Mutations in a minibinder against a Sporomusaceae flavodoxin family protein

The target is a flavodoxin family protein from Sporomusaceae.

Target sequence: MKIIGLIGSPRQQGNTSHLVNTMLQQAAALGAETKLYQLGQLDIQPCKSCYACNTQENCTLDDDAQSILREIVAADAIVLGTPIYMWQMSGQLKLLVDRMFSFLKPDFSSKLTPGKKVALAVTQGQEAPTVFQAYFDSVGQVLDLLGFGEHRMVTAIGVYEPDDVLQQTDTLEEARALGVWLSQKSDKQSLHQAV

Starting binder: GDDDDDEEDDYIAELNEFIEELSEIKEELKKAKNEDAFEILMRLQRITDGFVAVAEYFDEDDEEFEERVEKFWELWSEILKILKEKKEKRR

Predicted starting complex, target first:
Amino acid sequence: MKIIGLIGSPRQQGNTSHLVNTMLQQAAALGAETKLYQLGQLDIQPCKSCYACNTQENCTLDDDAQSILREIVAADAIVLGTPIYMWQMSGQLKLLVDRMFSFLKPDFSSKLTPGKKVALAVTQGQEAPTVFQAYFDSVGQVLDLLGFGEHRMVTAIGVYEPDDVLQQTDTLEEARALGVWLSQKSDKQSLHQAV
Amino acid sequence: GDDDDDEEDDYIAELNEFIEELSEIKEELKKAKNEDAFEILMRLQRITDGFVAVAEYFDEDDEEFEERVEKFWELWSEILKILKEKKEKRR
């Protein structure tokens, strides 16, 4: 199992990083190979709308995202970590997610192998108003369209200072459960059986 | 004599424009005029970002705002359903 963590936070040791690391550390304890990228430290350009990806296997824009996209294609699962800014994902993560649209072929089929999993690790201070809840549902729907077989999410609410999430025992247990899920073959049963 | 804000009317008009843009994508997909997955998703993302940015200026209790948010996400979901159906037919 190879799992890639992608953190779209400006802070290397903030609440988002703690959630993602909790997932990856649990998966690694179960034998997964893990790798972590701090997107804010990388040169990731916006999509240039060149359409080269319609005839190529991956996006061809020559920046730090290019190799990350290839690694995502090769990985069994990914973790996307983001704080909430303006009720949306971070700008750094959004740049990468836009580049992931290159995983689609013009006929809406996906270049990704079936069964890849994606976990979302979301941190926020104030809980998002109900009217914006549909935005995160839309993110999950886009990931499904891109070819990810399953997605799960953990959200830490009420985190303002670095390390606040470390006091949320239930949130950390949920992140560990997602780490277990990430280390398993594509299996729709893992979290539903626990309920 | 009303204290109505012309800026709110402008923001409502912007929400309506984003809703109309979604309606246009839906009609294009139904007529098979545009089936480039990358182009469709980039348009959807830009429209969604714009809608959410303008929606920030409204209170949750604003009835005209809430009505447009419901319409927006309904159309968004319909478009995604069409895209998923096209993906399944190609398998």

All structures here are computer models, and every effect on binding is predicted from them rather than measured.

1. E35D/F38S/Q45R alters helix 3 of the starting binder, the first baseline. E35 grazes target P106 and F108, F38 rests against target C47, Y51, C53 and F101, and Q45 lies on F101. The mutant is predicted to bind worse. The binder shifts: S38 keeps Y51 and hydrogen-bonds to target N54, while R45 meets C47 and D98. Both leave F101, and uncovering that ring may be the cost.

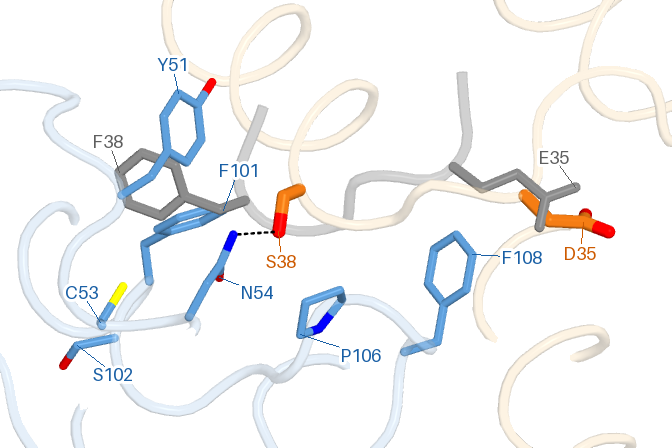
F38S and E35D near target Y51, N54, F101 and P106, with old side chains gray, new ones orange and target residues blue. Only one of the repeated predictions is pictured each time, with dashes for its possible hydrogen bonds; the description keeps to bonds found in a majority of the models.

2. F38Y adds a hydroxyl to the ring that touches target C47, Y51, C53 and F101. Predicted binding is about the same, and the baseline stays. Tyrosine retains all but C47, suggesting that the hydroxyl is tolerated but adds little.

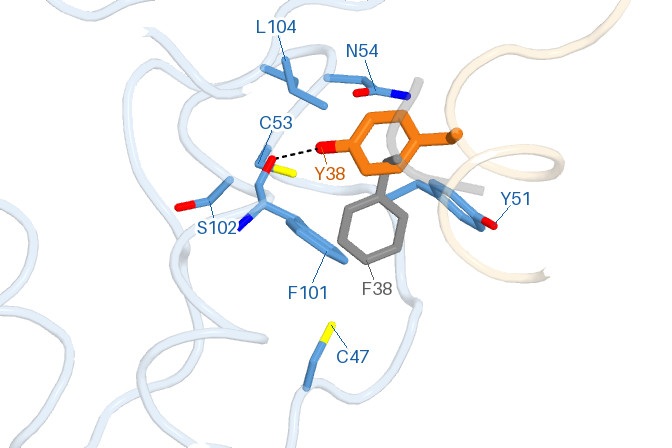
F38Y beside target C47, Y51, C53 and F101.

3. Q45Y replaces the glutamine lying on target F101. The model has this mutant binding worse. Y45 keeps F101 and reaches target V142, but binder A37 loses its backbone hydrogen bond to target P106, and binder V52 leaves target F132. The rigid ring probably disturbs the seating of helix 3.

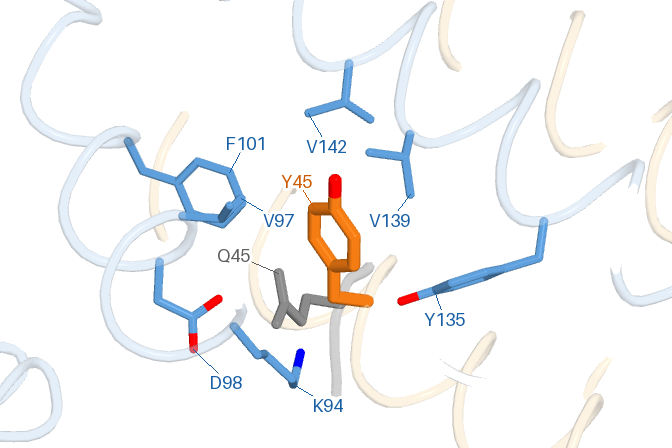
Q45Y with target F101 and V142.

4. L83K changes a helix 4 leucine that sits against target F108 and L145. Predicted binding is far worse. No reliable arrangement of the complex emerges, plausibly because burying a charge between these nonpolar side chains is costly.

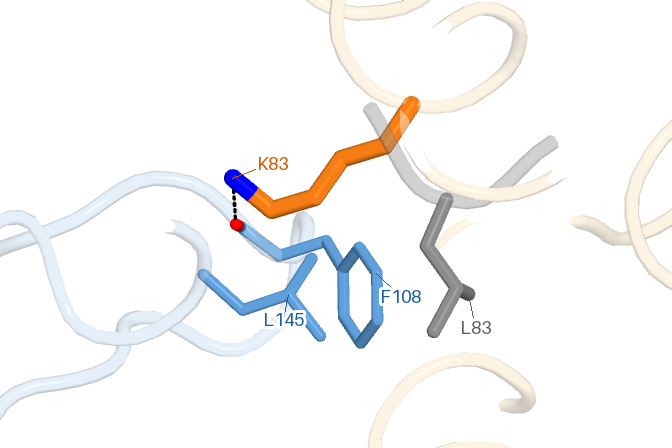
L83K with target F108 and L145.

5. D49L removes the helix 3 aspartate that forms a salt bridge with target K94. This mutant is expected to bind far worse, and the model cannot place it with confidence. Leucine resembles aspartate in shape but cannot pair with lysine, so the charge pair likely anchors the helix.

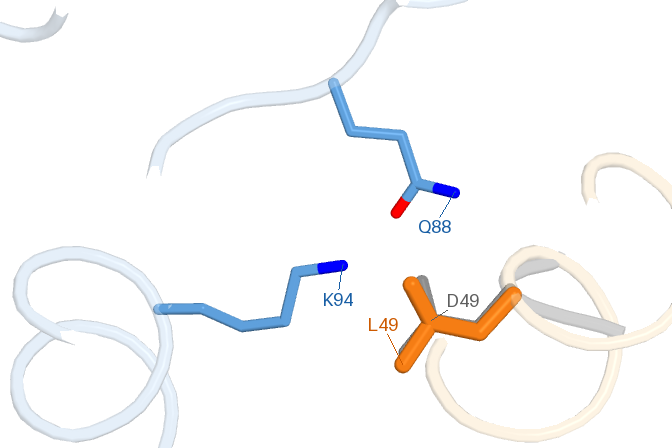
D49L near target Q88 and K94, with the mutant overlaid on the baseline's pose.

6. E35D/Q45R/W73R changes binder E35, at the edge of target P106 and F108; Q45, on target F101; and W73, which spans target A134, Y135 and S138 from helix 4. The prediction is far worse binding, with no dependable docking. Losing tryptophan's broad face is a plausible cause, since the other mutations still allow docking in mutant 1, but W73R is not tested alone.

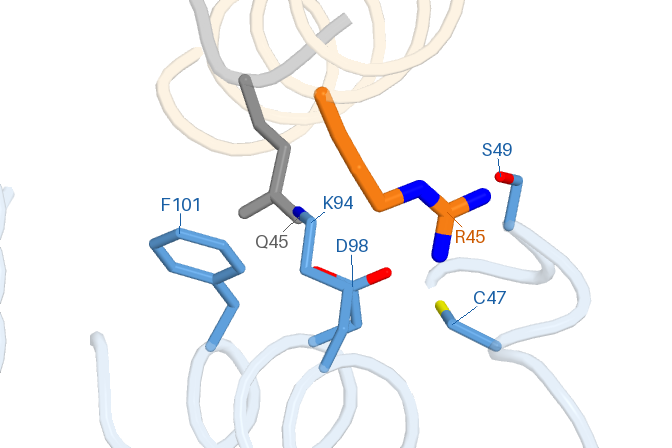
Q45R among target C47, K94, D98 and F101.

7. F38V/K87R/R91Q alters binder F38, against target C47, Y51, C53 and F101; K87, which touches target F108 and hydrogen-bonds to the target L145 backbone; and R91, which has no lasting contact. The mutant is predicted to bind better and becomes the baseline. V38 retains all but C47, Q91 stays free, and R87 keeps the hydrogen bond while also lying against L145. Arginine's longer reach may help, though the gain belongs to the mutations jointly.

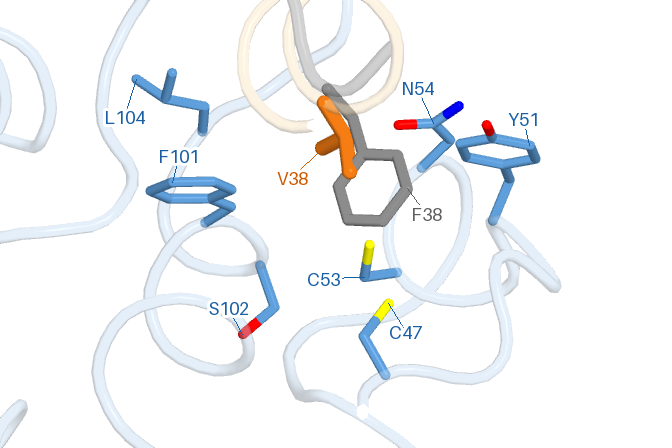
F38V with target Y51, C53 and F101.

8. L29I/D36N/V38Y changes binder L29, which brushes target F108 from helix 2; D36, hydrogen-bonded to target N54; and V38, on target Y51, C53 and F101. Modelled binding is worse. I29 loses contact, N36 loses the hydrogen bond, and Y38 trades F101 for N54. Tyrosine is tolerated in mutant 2, so the fault may lie with the other mutations or the combination.

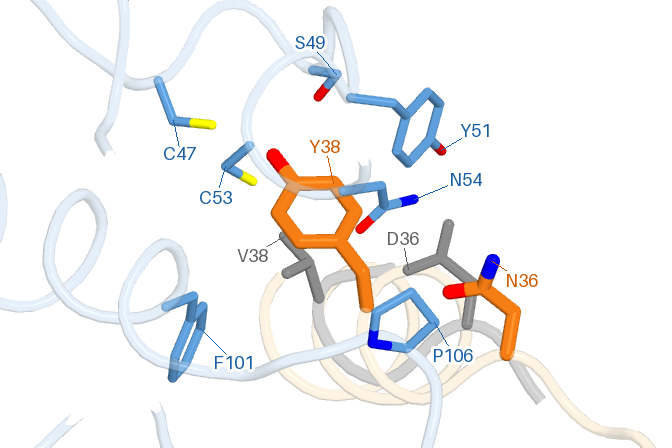
V38Y and D36N near target Y51, C53, N54 and F101.

9. E35I/V52G/E66W replaces binder V52, which lies against target Q88 and F132, along with E35 and E66, which skim target P106/F108 and V131 respectively. The result is worse predicted binding. I35 settles on F108 and W66 covers target M86, W87, V131 and F132, but G52 hardly reaches the surface. The binder moves, drawing its V38 and M42 off target F101, and the new contacts apparently fail to compensate.

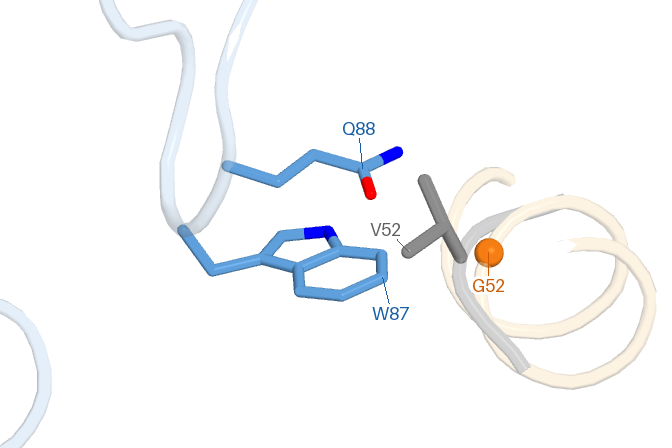
V52G near target W87 and Q88, with the baseline overlaid on the mutant's pose.

10. V38S/A53H/W73N changes binder V38, on target Y51, C53 and F101; A53, just touching target Q88; and W73, across target A134, Y135 and S138. The mutant is computed to bind far worse. In a shifted pose, S38 hydrogen-bonds to target N54, N73 bonds to the target V131 backbone, and H53 makes no lasting contact. These polar links seem a poor exchange for covering F101 and Y135.

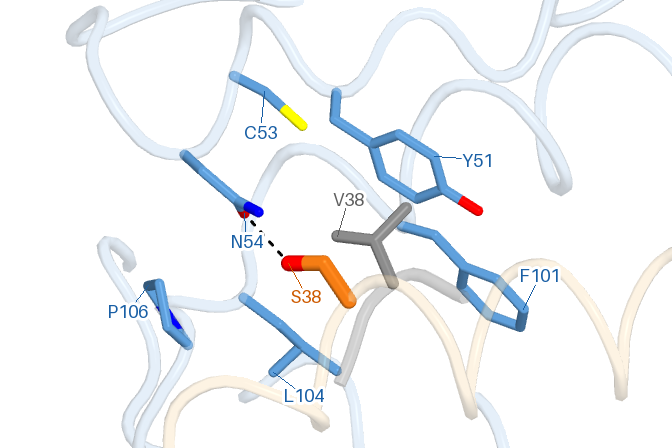
V38S with target Y51, C53, N54 and F101.

11. E35V/A53F/W76F alters binder E35 and A53, in light contact with target P106/F108 and Q88 respectively, and W76, which lies across target S138, Q141 and V142. Binding is predicted to be far worse. V35 gains a hold on F108 and F53 on target M86, but F76 keeps only S138. The smaller ring may leave a gap between the helices, although the added bulk at binder position 53 could also contribute.

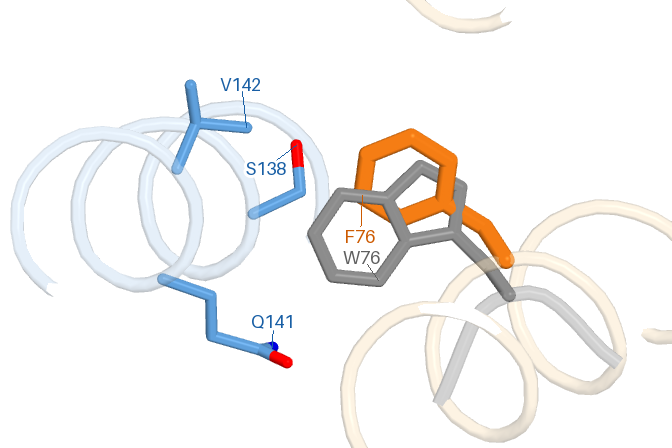
W76F against target S138, Q141 and V142.

12. M42E/E56V/F65V changes binder M42, on target C47, D98 and F101; E56, on target M86; and F65, on target V131. Predicted binding is essentially unchanged, so the baseline stands. E42 hydrogen-bonds to target S49 and Y51 while still touching F101, V56 adds target W87 and F132, and V65 loses contact. Gains and losses may cancel.

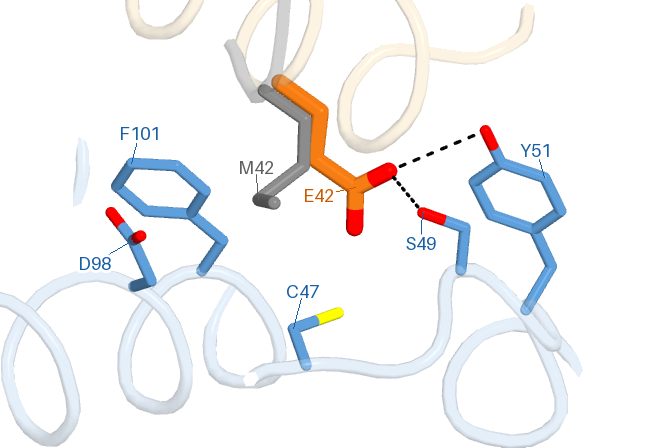
M42E with target S49, Y51 and F101.

13. A37G removes a helix 3 methyl group nestled against target L104 and F108. The mutant is predicted to bind worse. G37 preserves the backbone hydrogen bond to target P106 but loses both nonpolar contacts. The methyl probably fills useful space, and glycine also tends to destabilize helices.

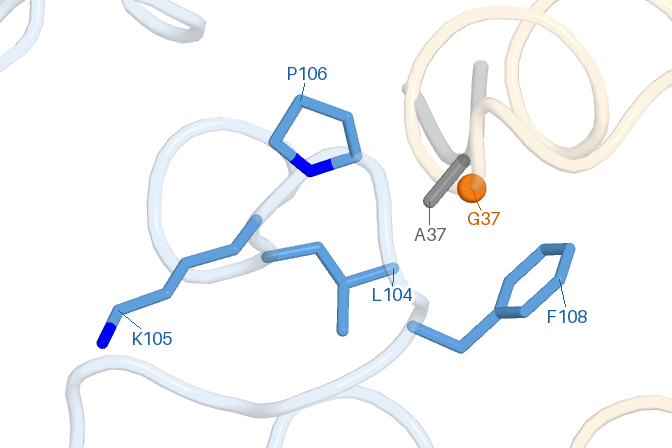
A37G near target L104, P106 and F108.

14. L41I/F65Y/R87H alters binder L41, on target F101, L104 and L145; F65, on target V131; and R87, which lies on target F108 and L145 and bonds to the L145 backbone. The model predicts worse binding. I41 keeps the same partners, Y65 only grazes V131, and H87 turns to the F108 backbone and target S109. Histidine may be too short to hold L145, though its effect is not isolated.

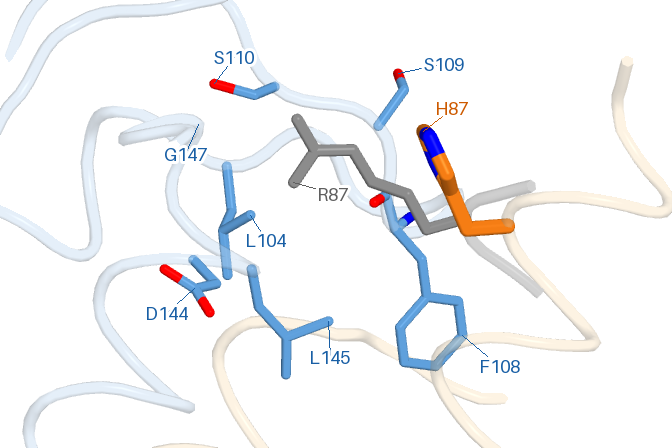
R87H with target F108, S109 and L145.

15. R87L changes only the arginine that lies on target F108 and L145 and hydrogen-bonds to the L145 backbone. Worse binding is predicted. Leucine scarcely reaches either residue and has no side-chain donor. Together with mutant 14, this suggests that the position needs length as well as a hydrogen-bonding tip.

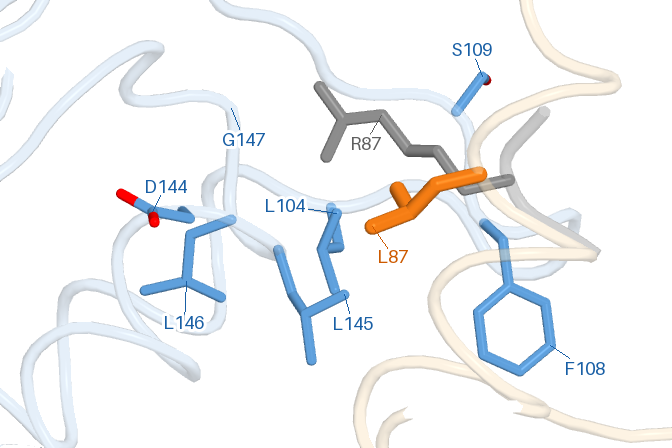
R87L with target F108 and L145.

16. E35K/L41Y/D49E changes binder E35, at the fringe of target P106 and F108; L41, on target F101, L104 and L145; and D49, which pairs with target K94 and makes a backbone hydrogen bond with target Q88. Predicted binding is far worse. K35 loses contact, Y41 keeps leucine's partners, and E49 forfeits both polar links. The salt bridge seems to need the right length as well as charge, though tyrosine's bulk may also interfere.

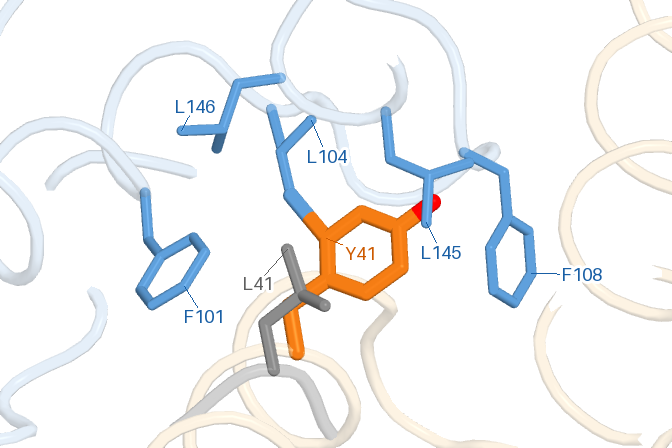
L41Y among target F101, L104 and L145.

17. L80M replaces a helix 4 leucine resting on target Q141 and L145. The mutant is predicted to bind better and becomes the baseline. M80 has the same partners, so its own contacts do not explain the gain. Elsewhere, binder N34 and V38 reach target F108 and binder K84 hydrogen-bonds to Q141, while contacts with target Y51 and N54 lapse. Flexible methionine may let the helices settle differently.

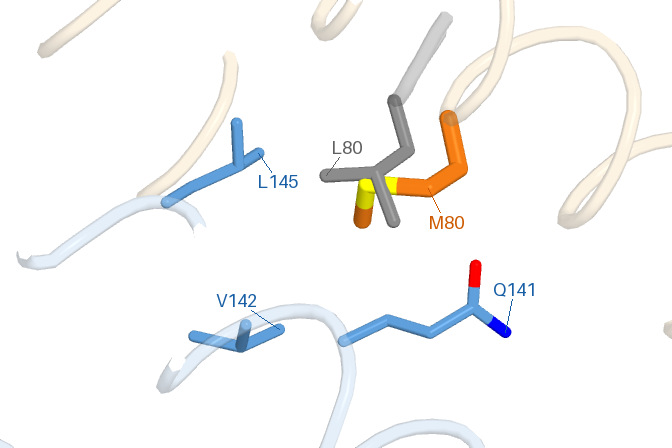
L80M with target Q141, V142 and L145.

The best design overall is mutant 17, which carries F38V/L80M/K87R/R91Q. It has a confidently modelled interface and is predicted to bind far better than the starting binder.

Final binder: GDDDDDEEDDYIAELNEFIEELSEIKEELKKAKNEDAVEILMRLQRITDGFVAVAEYFDEDDEEFEERVEKFWELWSEIMKILKEKREKRQ

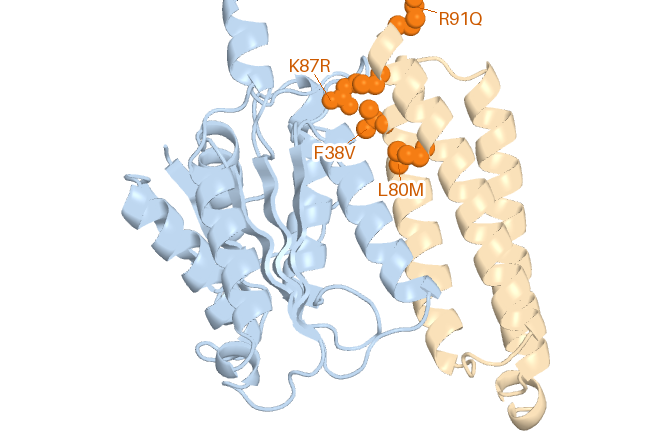
The final complex, with the target pale blue, the binder pale orange and side chains that differ from the start as orange spheres.

The predictions favor a binder whose helices 3 and 4 cover the nonpolar surface formed by target F101, L104, F108 and L145. In the binder, this means alanine rather than glycine at 37, a nonpolar residue such as valine at 38, leucine at 41 and 83, and methionine at 80. Glutamine suits position 45 better than tyrosine. Binder V52, W73 and W76 cover the target from W87 and Q88 to the helix bearing Y135, S138 and Q141, although the evidence for keeping them comes from combined mutations.

Two polar anchors are also favored: a short acidic side chain at binder position 49, paired with target K94, and a long hydrogen-bond donor such as arginine at 87, reaching the target backbone at F108 and L145. Binder positions 42, 56 and 65 appear more forgiving. The predictions argue against a charge at 83, loss of the salt bridge, shorter side chains at 87, and giving up nonpolar coverage for hydrogen bonds at the rim.